Designing a minibinder against a SnoaL-like domain

How does a small helical protein grip a surface that is mostly oily, yet interrupted by charges and hydrogen-bonding groups? It has to cover aromatic and aliphatic side chains without crowding them, and without burying polar groups that lack a partner. That is the problem posed by our target, a bacterial SnoaL-like domain-containing protein.

Here is the target: MAQWPMPRTAEMLPSRERLEQLFDKPYGETAPTEDQWRAFYAEGVHFIDPTQEKQGLKAYLEAQEGLVKRCDDVMLKPAAVAIEGDVAFVEWTLGLKIRGIEFVYPGVSRLHFDGQGLIDDHRDYFDFVGPTFGPVPLLGPFVRWMYKRFVS

And here is our starting binder, 93 residues in three helices: SEEIFSKMEYLLENPVDFSALFQRWIMGGDDEEENEENKAKIREFLKTLLELLRMMLEMLEEEGDPDDPEVQYMIREVKASIDIVEKLLEAVQ

Folding the sequences together gives this model.
Amino acid sequence: MAQWPMPRTAEMLPSRERLEQLFDKPYGETAPTEDQWRAFYAEGVHFIDPTQEKQGLKAYLEAQEGLVKRCDDVMLKPAAVAIEGDVAFVEWTLGLKIRGIEFVYPGVSRLHFDGQGLIDDHRDYFDFVGPTFGPVPLLGPFVRWMYKRFVS
Amino acid sequence: SEEIFSKMEYLLENPVDFSALFQRWIMGGDDEEENEENKAKIREFLKTLLELLRMMLEMLEEEGDPDDPEVQYMIREVKASIDIVEKLLEAVQ
Repeated sequence: MAQWPMPRTAEMLPSRERLEQLFDKPYGETAPTEDQWRAFYAEGVHFIDPTQEKQGLKAYLEAQEGLVKRCDDVMLKPAAVAIEGDVAFVEWTLGLKIRGIEFVYPGVSRLHFDGQGLIDDHRDYFDFVGPTFGPVPLLGPFVRWMYKRFVS
Repeated sequence: SEEIFSKMEYLLENPVDFSALFQRWIMGGDDEEENEENKAKIREFLKTLLELLRMMLEMLEEEGDPDDPEVQYMIREVKASIDIVEKLLEAVQ
């Protein structure tokens, strides 16, 4: 993870390229270190997604360590990036591998930056239901077959 | 048959809950009691799904036309799904 460039003024937002780098972790690459996370995130960051909430960088890092512990590998790939003032939106694809099984979640992060250019609010928006069942897509066809077999 | 529909009903009524538990377990932090509770619920859902898949396979093999391409496809996919769920159960122990 690269250092953010020194701002020309006291309060510059990260560039599109830096945001893309934050969200770019191919499979096989080492997970970010604590120092690398601290380069992007304020100590008091608030994290929220559809299923949970973490307050403070310590809690966020513990969740990231849990992710690494529980998955065989994790991938994150950025797509569209939009920056408006002190807020950015980063579209991404998250891949999780567990025992060789891949779960793929498309999503968007909304990031708010403090006066030092560090993320102090991070909200994820993603569909966590459909992709969780992606590896096992069979119920529809089976129900139709059963209906035909037993009703007709 | 009645068991199949009962298991399907349980699974279809809980997909949001299971998905949320899965996410919270994967990103679980410092609350070990909550993490273990989430894990137990995930395992219960996966065990129910595994039982359903095994019953589906048995029904397809016993009742299905072996020359029907749709039956052949479903058998392959159910077998692959059983393998996946067994692996997930190992991961969530």

Every structure and effect we discuss is a computational prediction about the interface, not a measurement. Substitutions are always in the binder, and each variant is compared with the incumbent, the best design so far.

1. We begin with F22H in helix 1 and G28Q in the following loop. Predicted binding is greatly reduced. In the incumbent, Phe22 rests against target Ile98, Phe103 and Thr132, while the Gly28 backbone hydrogen-bonds to target Arg70. The variant cannot be placed reliably, so we can only infer that a more polar ring, or the loss of glycine's flexibility, is responsible.

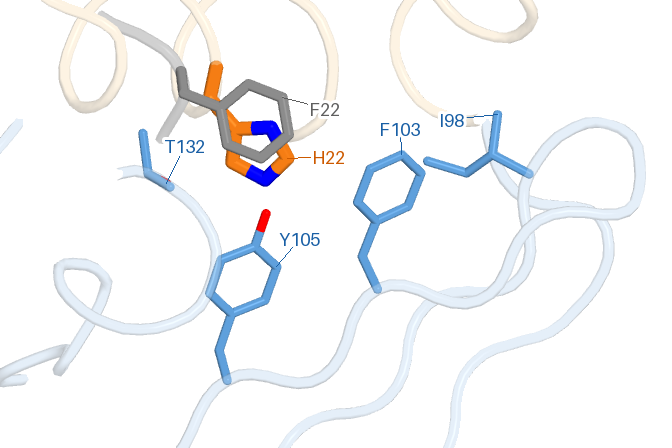
F22H beside target Ile98, Phe103 and Thr132, with the old side chain gray, the new one orange and the target's residues blue. Throughout, dashed lines are the polar contacts of just the one model drawn; a bond that most other predictions lack is treated as absent in the text.

2. Next come W25Q in helix 1 and D30Y in the loop, a pair predicted to be strongly deleterious. Trp25 originally lies against target Arg70, and Asp30 sits near the like charge of target Glu62. No dependable binding mode emerges; perhaps removing the indole costs more than relieving that repulsion gains.

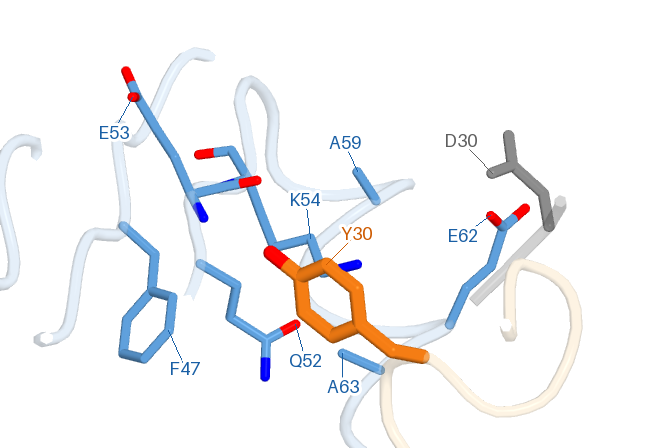
D30Y, with the variant overlaid on the earlier design's pose, near target Lys54, Glu62 and Ala63.

3. In helix 3 we have V85I and L88K. The modelled interface deteriorates sharply. Val85 only grazes target Val136, whereas Leu88 nestles against target Ile101 and Phe103. The new contacts are uncertain, but a charge on that oily patch is a plausible liability.

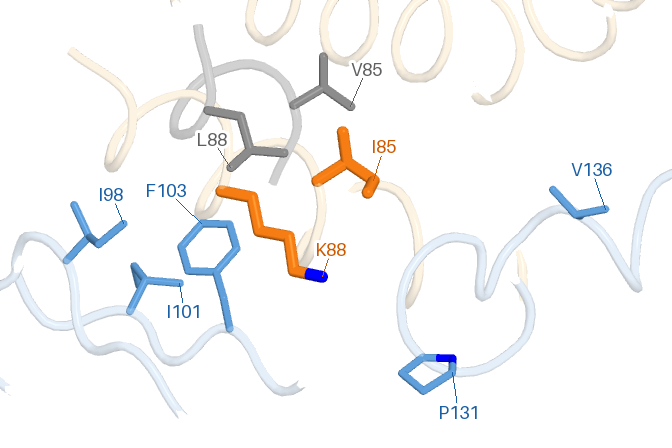
L88K and V85I with target Ile101, Phe103 and Val136.

4. What about M27Q, at the end of helix 1, with L88Y? This is predicted to diminish binding severely, leaving no trustworthy placement. Glutamine may be too polar for Met27's seat on target Phe47 and Ala63, or tyrosine too bulky to replace Leu88.

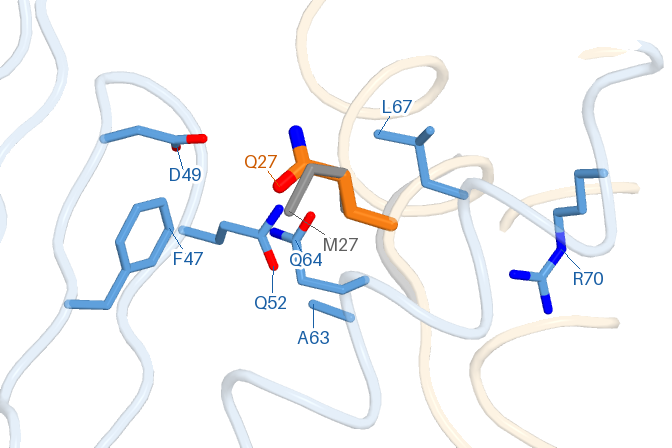
M27Q among target Phe47, Gln52 and Ala63.

5. Now take I26L in helix 1 and M74L in helix 3. Predicted binding is improved. Leu26 keeps the backbone hydrogen bonds to target Leu67 and Arg70, though it loses touch with target Leu96. Leu74 retains target Pro141 and Trp145 and adds Phe142, while binder Glu70 also reaches Trp145. A closer fit around those rings may explain the gain. Both substitutions enter the incumbent.

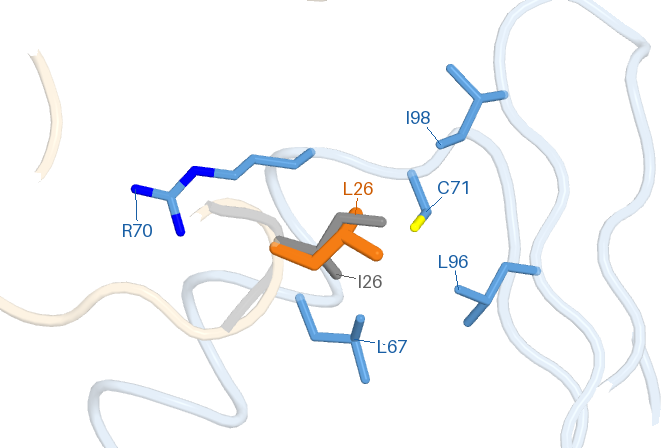
I26L near target Leu67, Arg70 and Leu96.

6. With P15R and Q23M, both in helix 1, the modelled interface improves. Arg15 keeps proline's contact with target Phe133 and adds Val129. Met23 gives up a hydrogen bond to target Tyr105 and contact with Phe128, but still lies against Thr51, Tyr105 and Phe126. Methionine may suit these aromatic surroundings, and replacing proline may help the helix. We carry both forward.

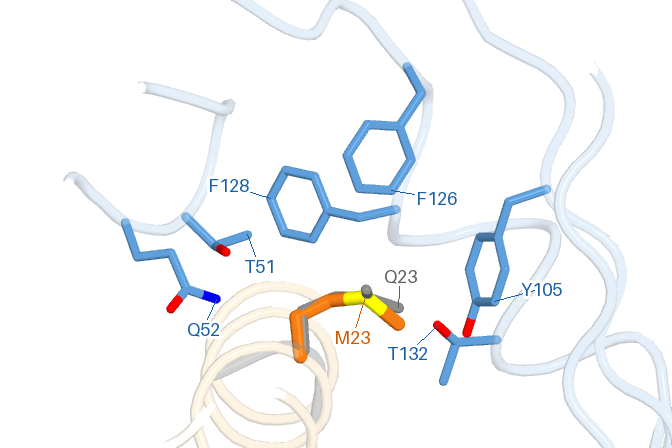
Q23M among target Thr51, Tyr105, Phe126 and Phe128.

7. S19A in helix 1 with M59F in helix 2 is predicted to be neutral. Alanine meets the same target residues as serine: Phe128, Val129 and Thr132. Phe59 adds target Phe142 to methionine's Trp145, Met146 and Phe150, but binder Glu63 loses Phe150. The incumbent stays.

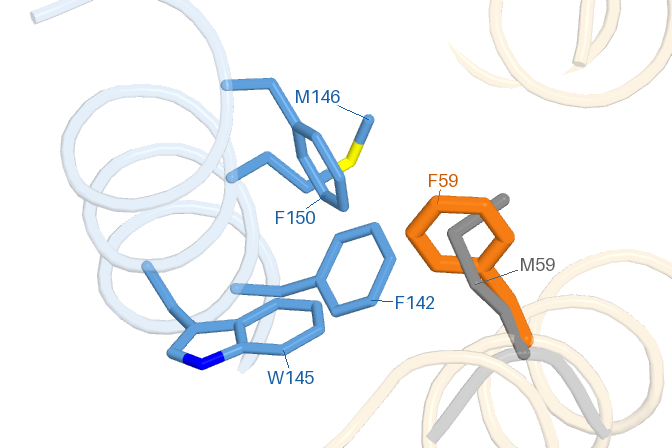
M59F against target Phe142, Trp145, Met146 and Phe150.

8. M59F returns, now with S81A in helix 3, and predicted binding is essentially unchanged. Phe59 trades target Phe150 for Phe142, and Ala81 adds target Leu138 to serine's contact with Val136. New nonpolar contacts need not bring a net gain, and neither substitution is kept.

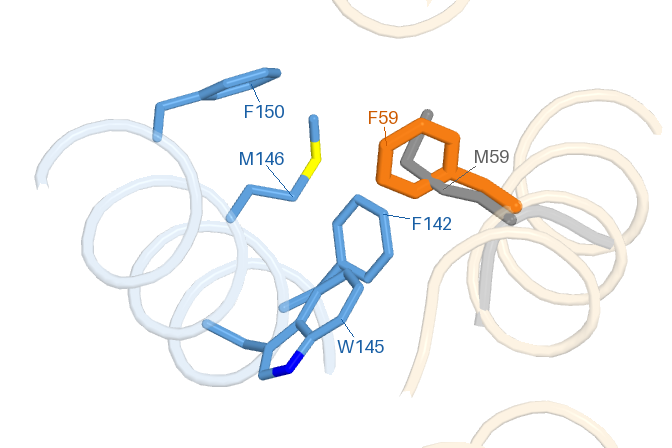
M59F with target Phe142, Trp145, Met146 and Phe150.

9. Consider G28N in the loop and I84Y in helix 3. The modelled interface deteriorates markedly. Asn28 hydrogen-bonds to target Gln52 and Lys54, but glycine's backbone bond to Arg70 disappears. Tyr84 exchanges target Val136 for Phe103 and bonds to the Thr132 backbone. The new hydrogen bonds may not repay a disturbed loop or the added bulk.

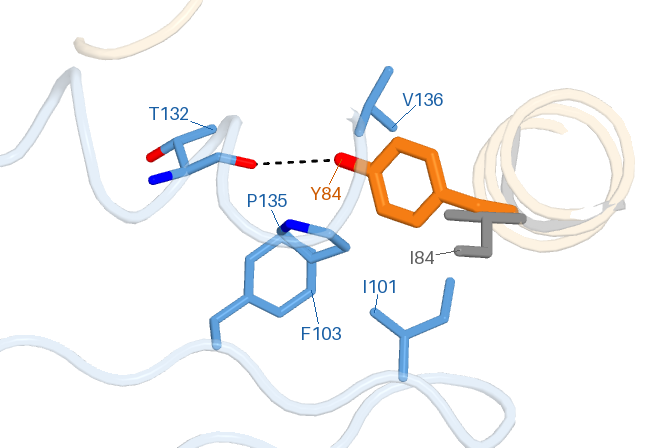
I84Y beside target Ile101, Phe103, Thr132 and Val136.

10. L26V with the reversion L74M leaves predicted binding about the same. Val26 loses the backbone bond to target Leu67, keeps the one to Arg70 and touches Ile98. Met74 covers target Pro141 and Trp145, just as leucine does in the present incumbent. Both positions seem to tolerate similar hydrophobic residues, and we keep the leucines.

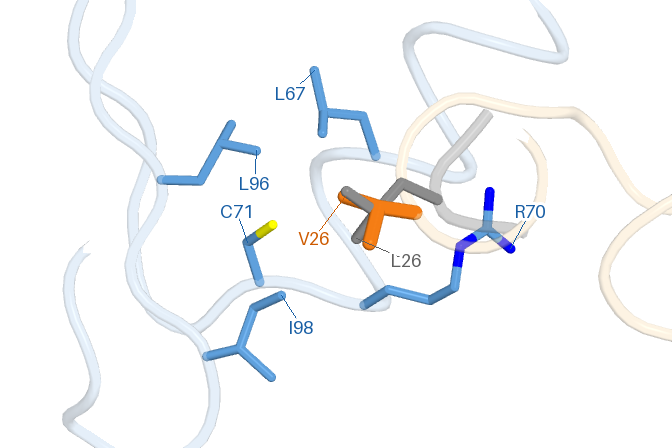
L26V near target Leu67, Arg70 and Ile98.

11. Back in helix 1, F18Y and S19F are predicted to be highly deleterious. Phe18 sits on target Thr132 and Phe133, but tyrosine only brushes Phe133. Phe19 keeps serine's partners, while binder Arg15 loses target Val129 and Phe133. The larger side chains may push this stretch of helix out of position.

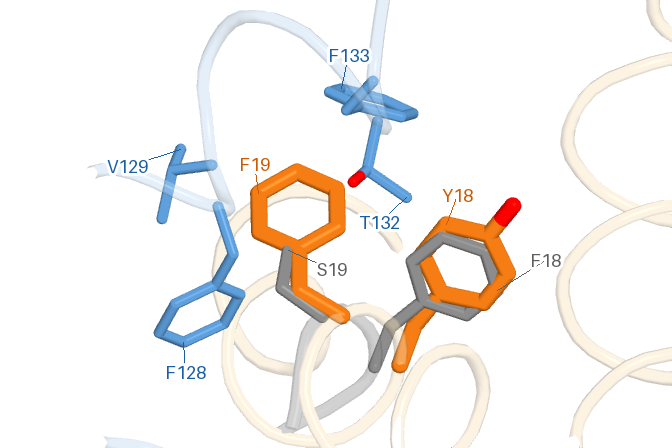
S19F and F18Y facing target Phe128, Val129, Thr132 and Phe133.

12. At the end of helix 2 and in the adjoining loop, we have E63L and G64I. Their predicted effect is neutral. Leu63 loses the salt bridge and backbone bond to target Arg149 and scarcely reaches Phe150, while Ile64 loses glycine's marginal contact with target Trp145. The salt bridge appears dispensable, perhaps because water competes for both charges. We retain the incumbent.

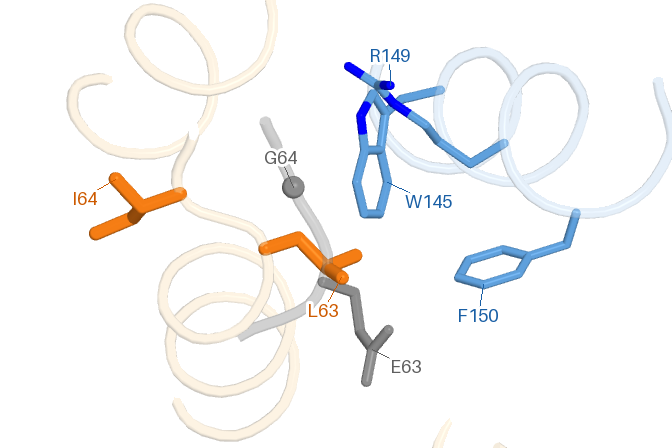
E63L and G64I near target Trp145, Arg149 and Phe150.

13. With M56I and E63Y in helix 2, the modelled interface is about as good as before. Ile56 preserves methionine's contact with target Phe142. Tyr63 forfeits the salt bridge but keeps the backbone bond to target Arg149 and contact with Phe150. Again this position looks permissive, and nothing is adopted.

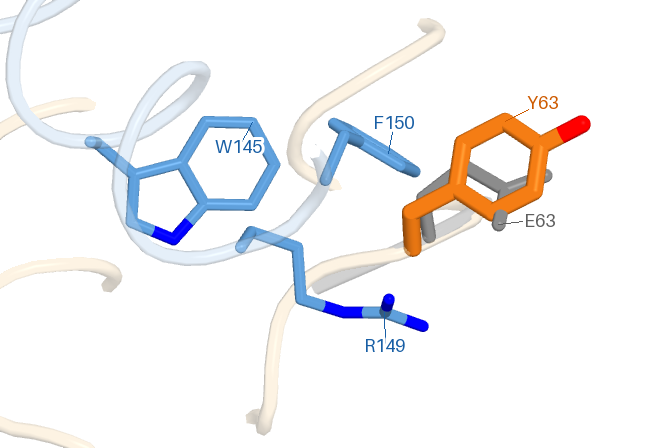
E63Y alongside target Trp145, Arg149 and Phe150.

14. Now S19A comes with M23N, and predicted binding is reduced. Ala19 keeps serine's contacts. Asn23 hydrogen-bonds to target Tyr105 and Thr132 but loses methionine's contacts with Thr51 and Phe126 and the backbone bond to Gln52. Since S19A was tolerated in variant 7, suspicion falls on asparagine, which may be too short.

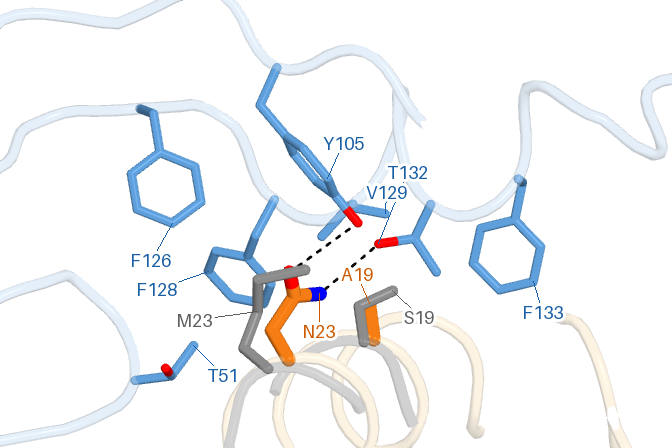
M23N and S19A among target Thr51, Tyr105, Phe126 and Thr132.

15. M23R with I84V is predicted to leave binding unchanged. Arg23 loses target Tyr105 and Gln52, but still reaches Thr51 and Phe126 and forms a salt bridge with Asp49. The smaller Val84 holds target Ile101 and Val136 while releasing Pro135. Position 23 apparently accepts a long, charged side chain that finds a partner. The incumbent stands.

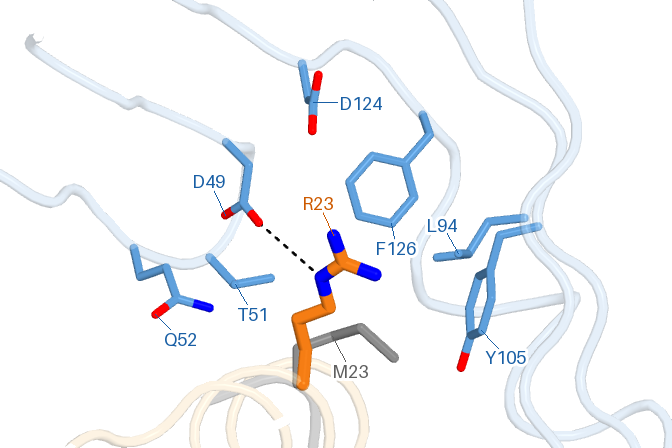
M23R with target Asp49, Thr51, Tyr105 and Phe126.

16. In helix 3, E77Y and V85K are predicted to diminish binding greatly. Tyr77 touches target Leu138, as glutamate does. Lys85 grazes target Phe133 instead of Val136, and binder Ser81 also loses Val136. These modest shifts do not clearly explain so large a loss, though lysine may sit poorly among nonpolar neighbours.

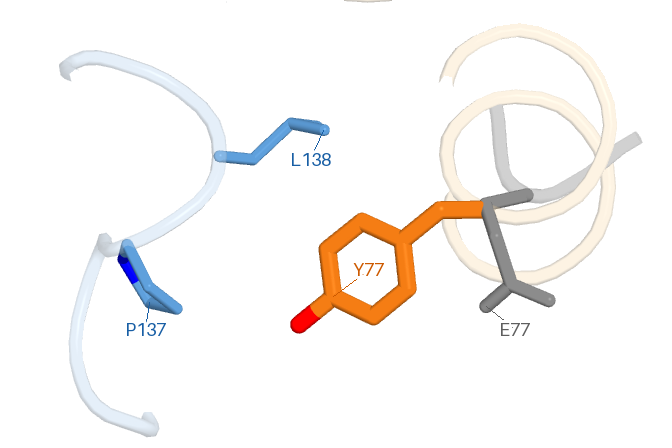
E77Y beside target Pro137 and Leu138.

Our best design is therefore variant 6, which carries P15R, Q23M, I26L and M74L. Its interface is modelled with confidence, and its predicted binding is greatly improved over the start.

Here is its sequence: SEEIFSKMEYLLENRVDFSALFMRWLMGGDDEEENEENKAKIREFLKTLLELLRMMLEMLEEEGDPDDPEVQYLIREVKASIDIVEKLLEAVQ

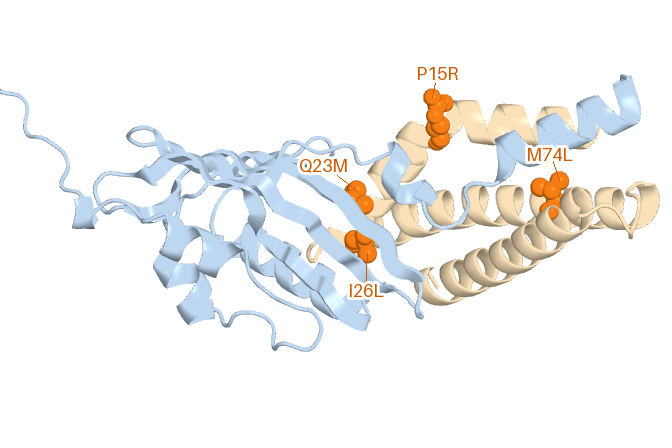
The final complex, with the target pale blue, the binder pale orange and the side chains that differ from the start as orange spheres.

So what does this target want? Because substitutions come in pairs, lessons about single positions are inferences. In binder helix 1, the predictions favor phenylalanine at 18 and 22, a small residue at 19, and a long side chain such as methionine at 23, accompanied in our best design by arginine at 15. They also favor an aliphatic residue at 26 and keeping Trp25, Met27 and Gly28, in the stretch whose backbone engages target Arg70.

In the other helices, they favor hydrophobic side chains at 56, 59 and 74, around target Phe142 and Trp145, and aliphatic ones at 84 and 88, against target Ile101. Binder position 63 is forgiving.

The predictions argue against lysine at 85 or 88, tyrosine at 84 or 88, extra bulk at 18 and 19, asparagine at 23, and replacing Gly28. Overall, they favor a close nonpolar fit over extra hydrogen bonds that come at its expense.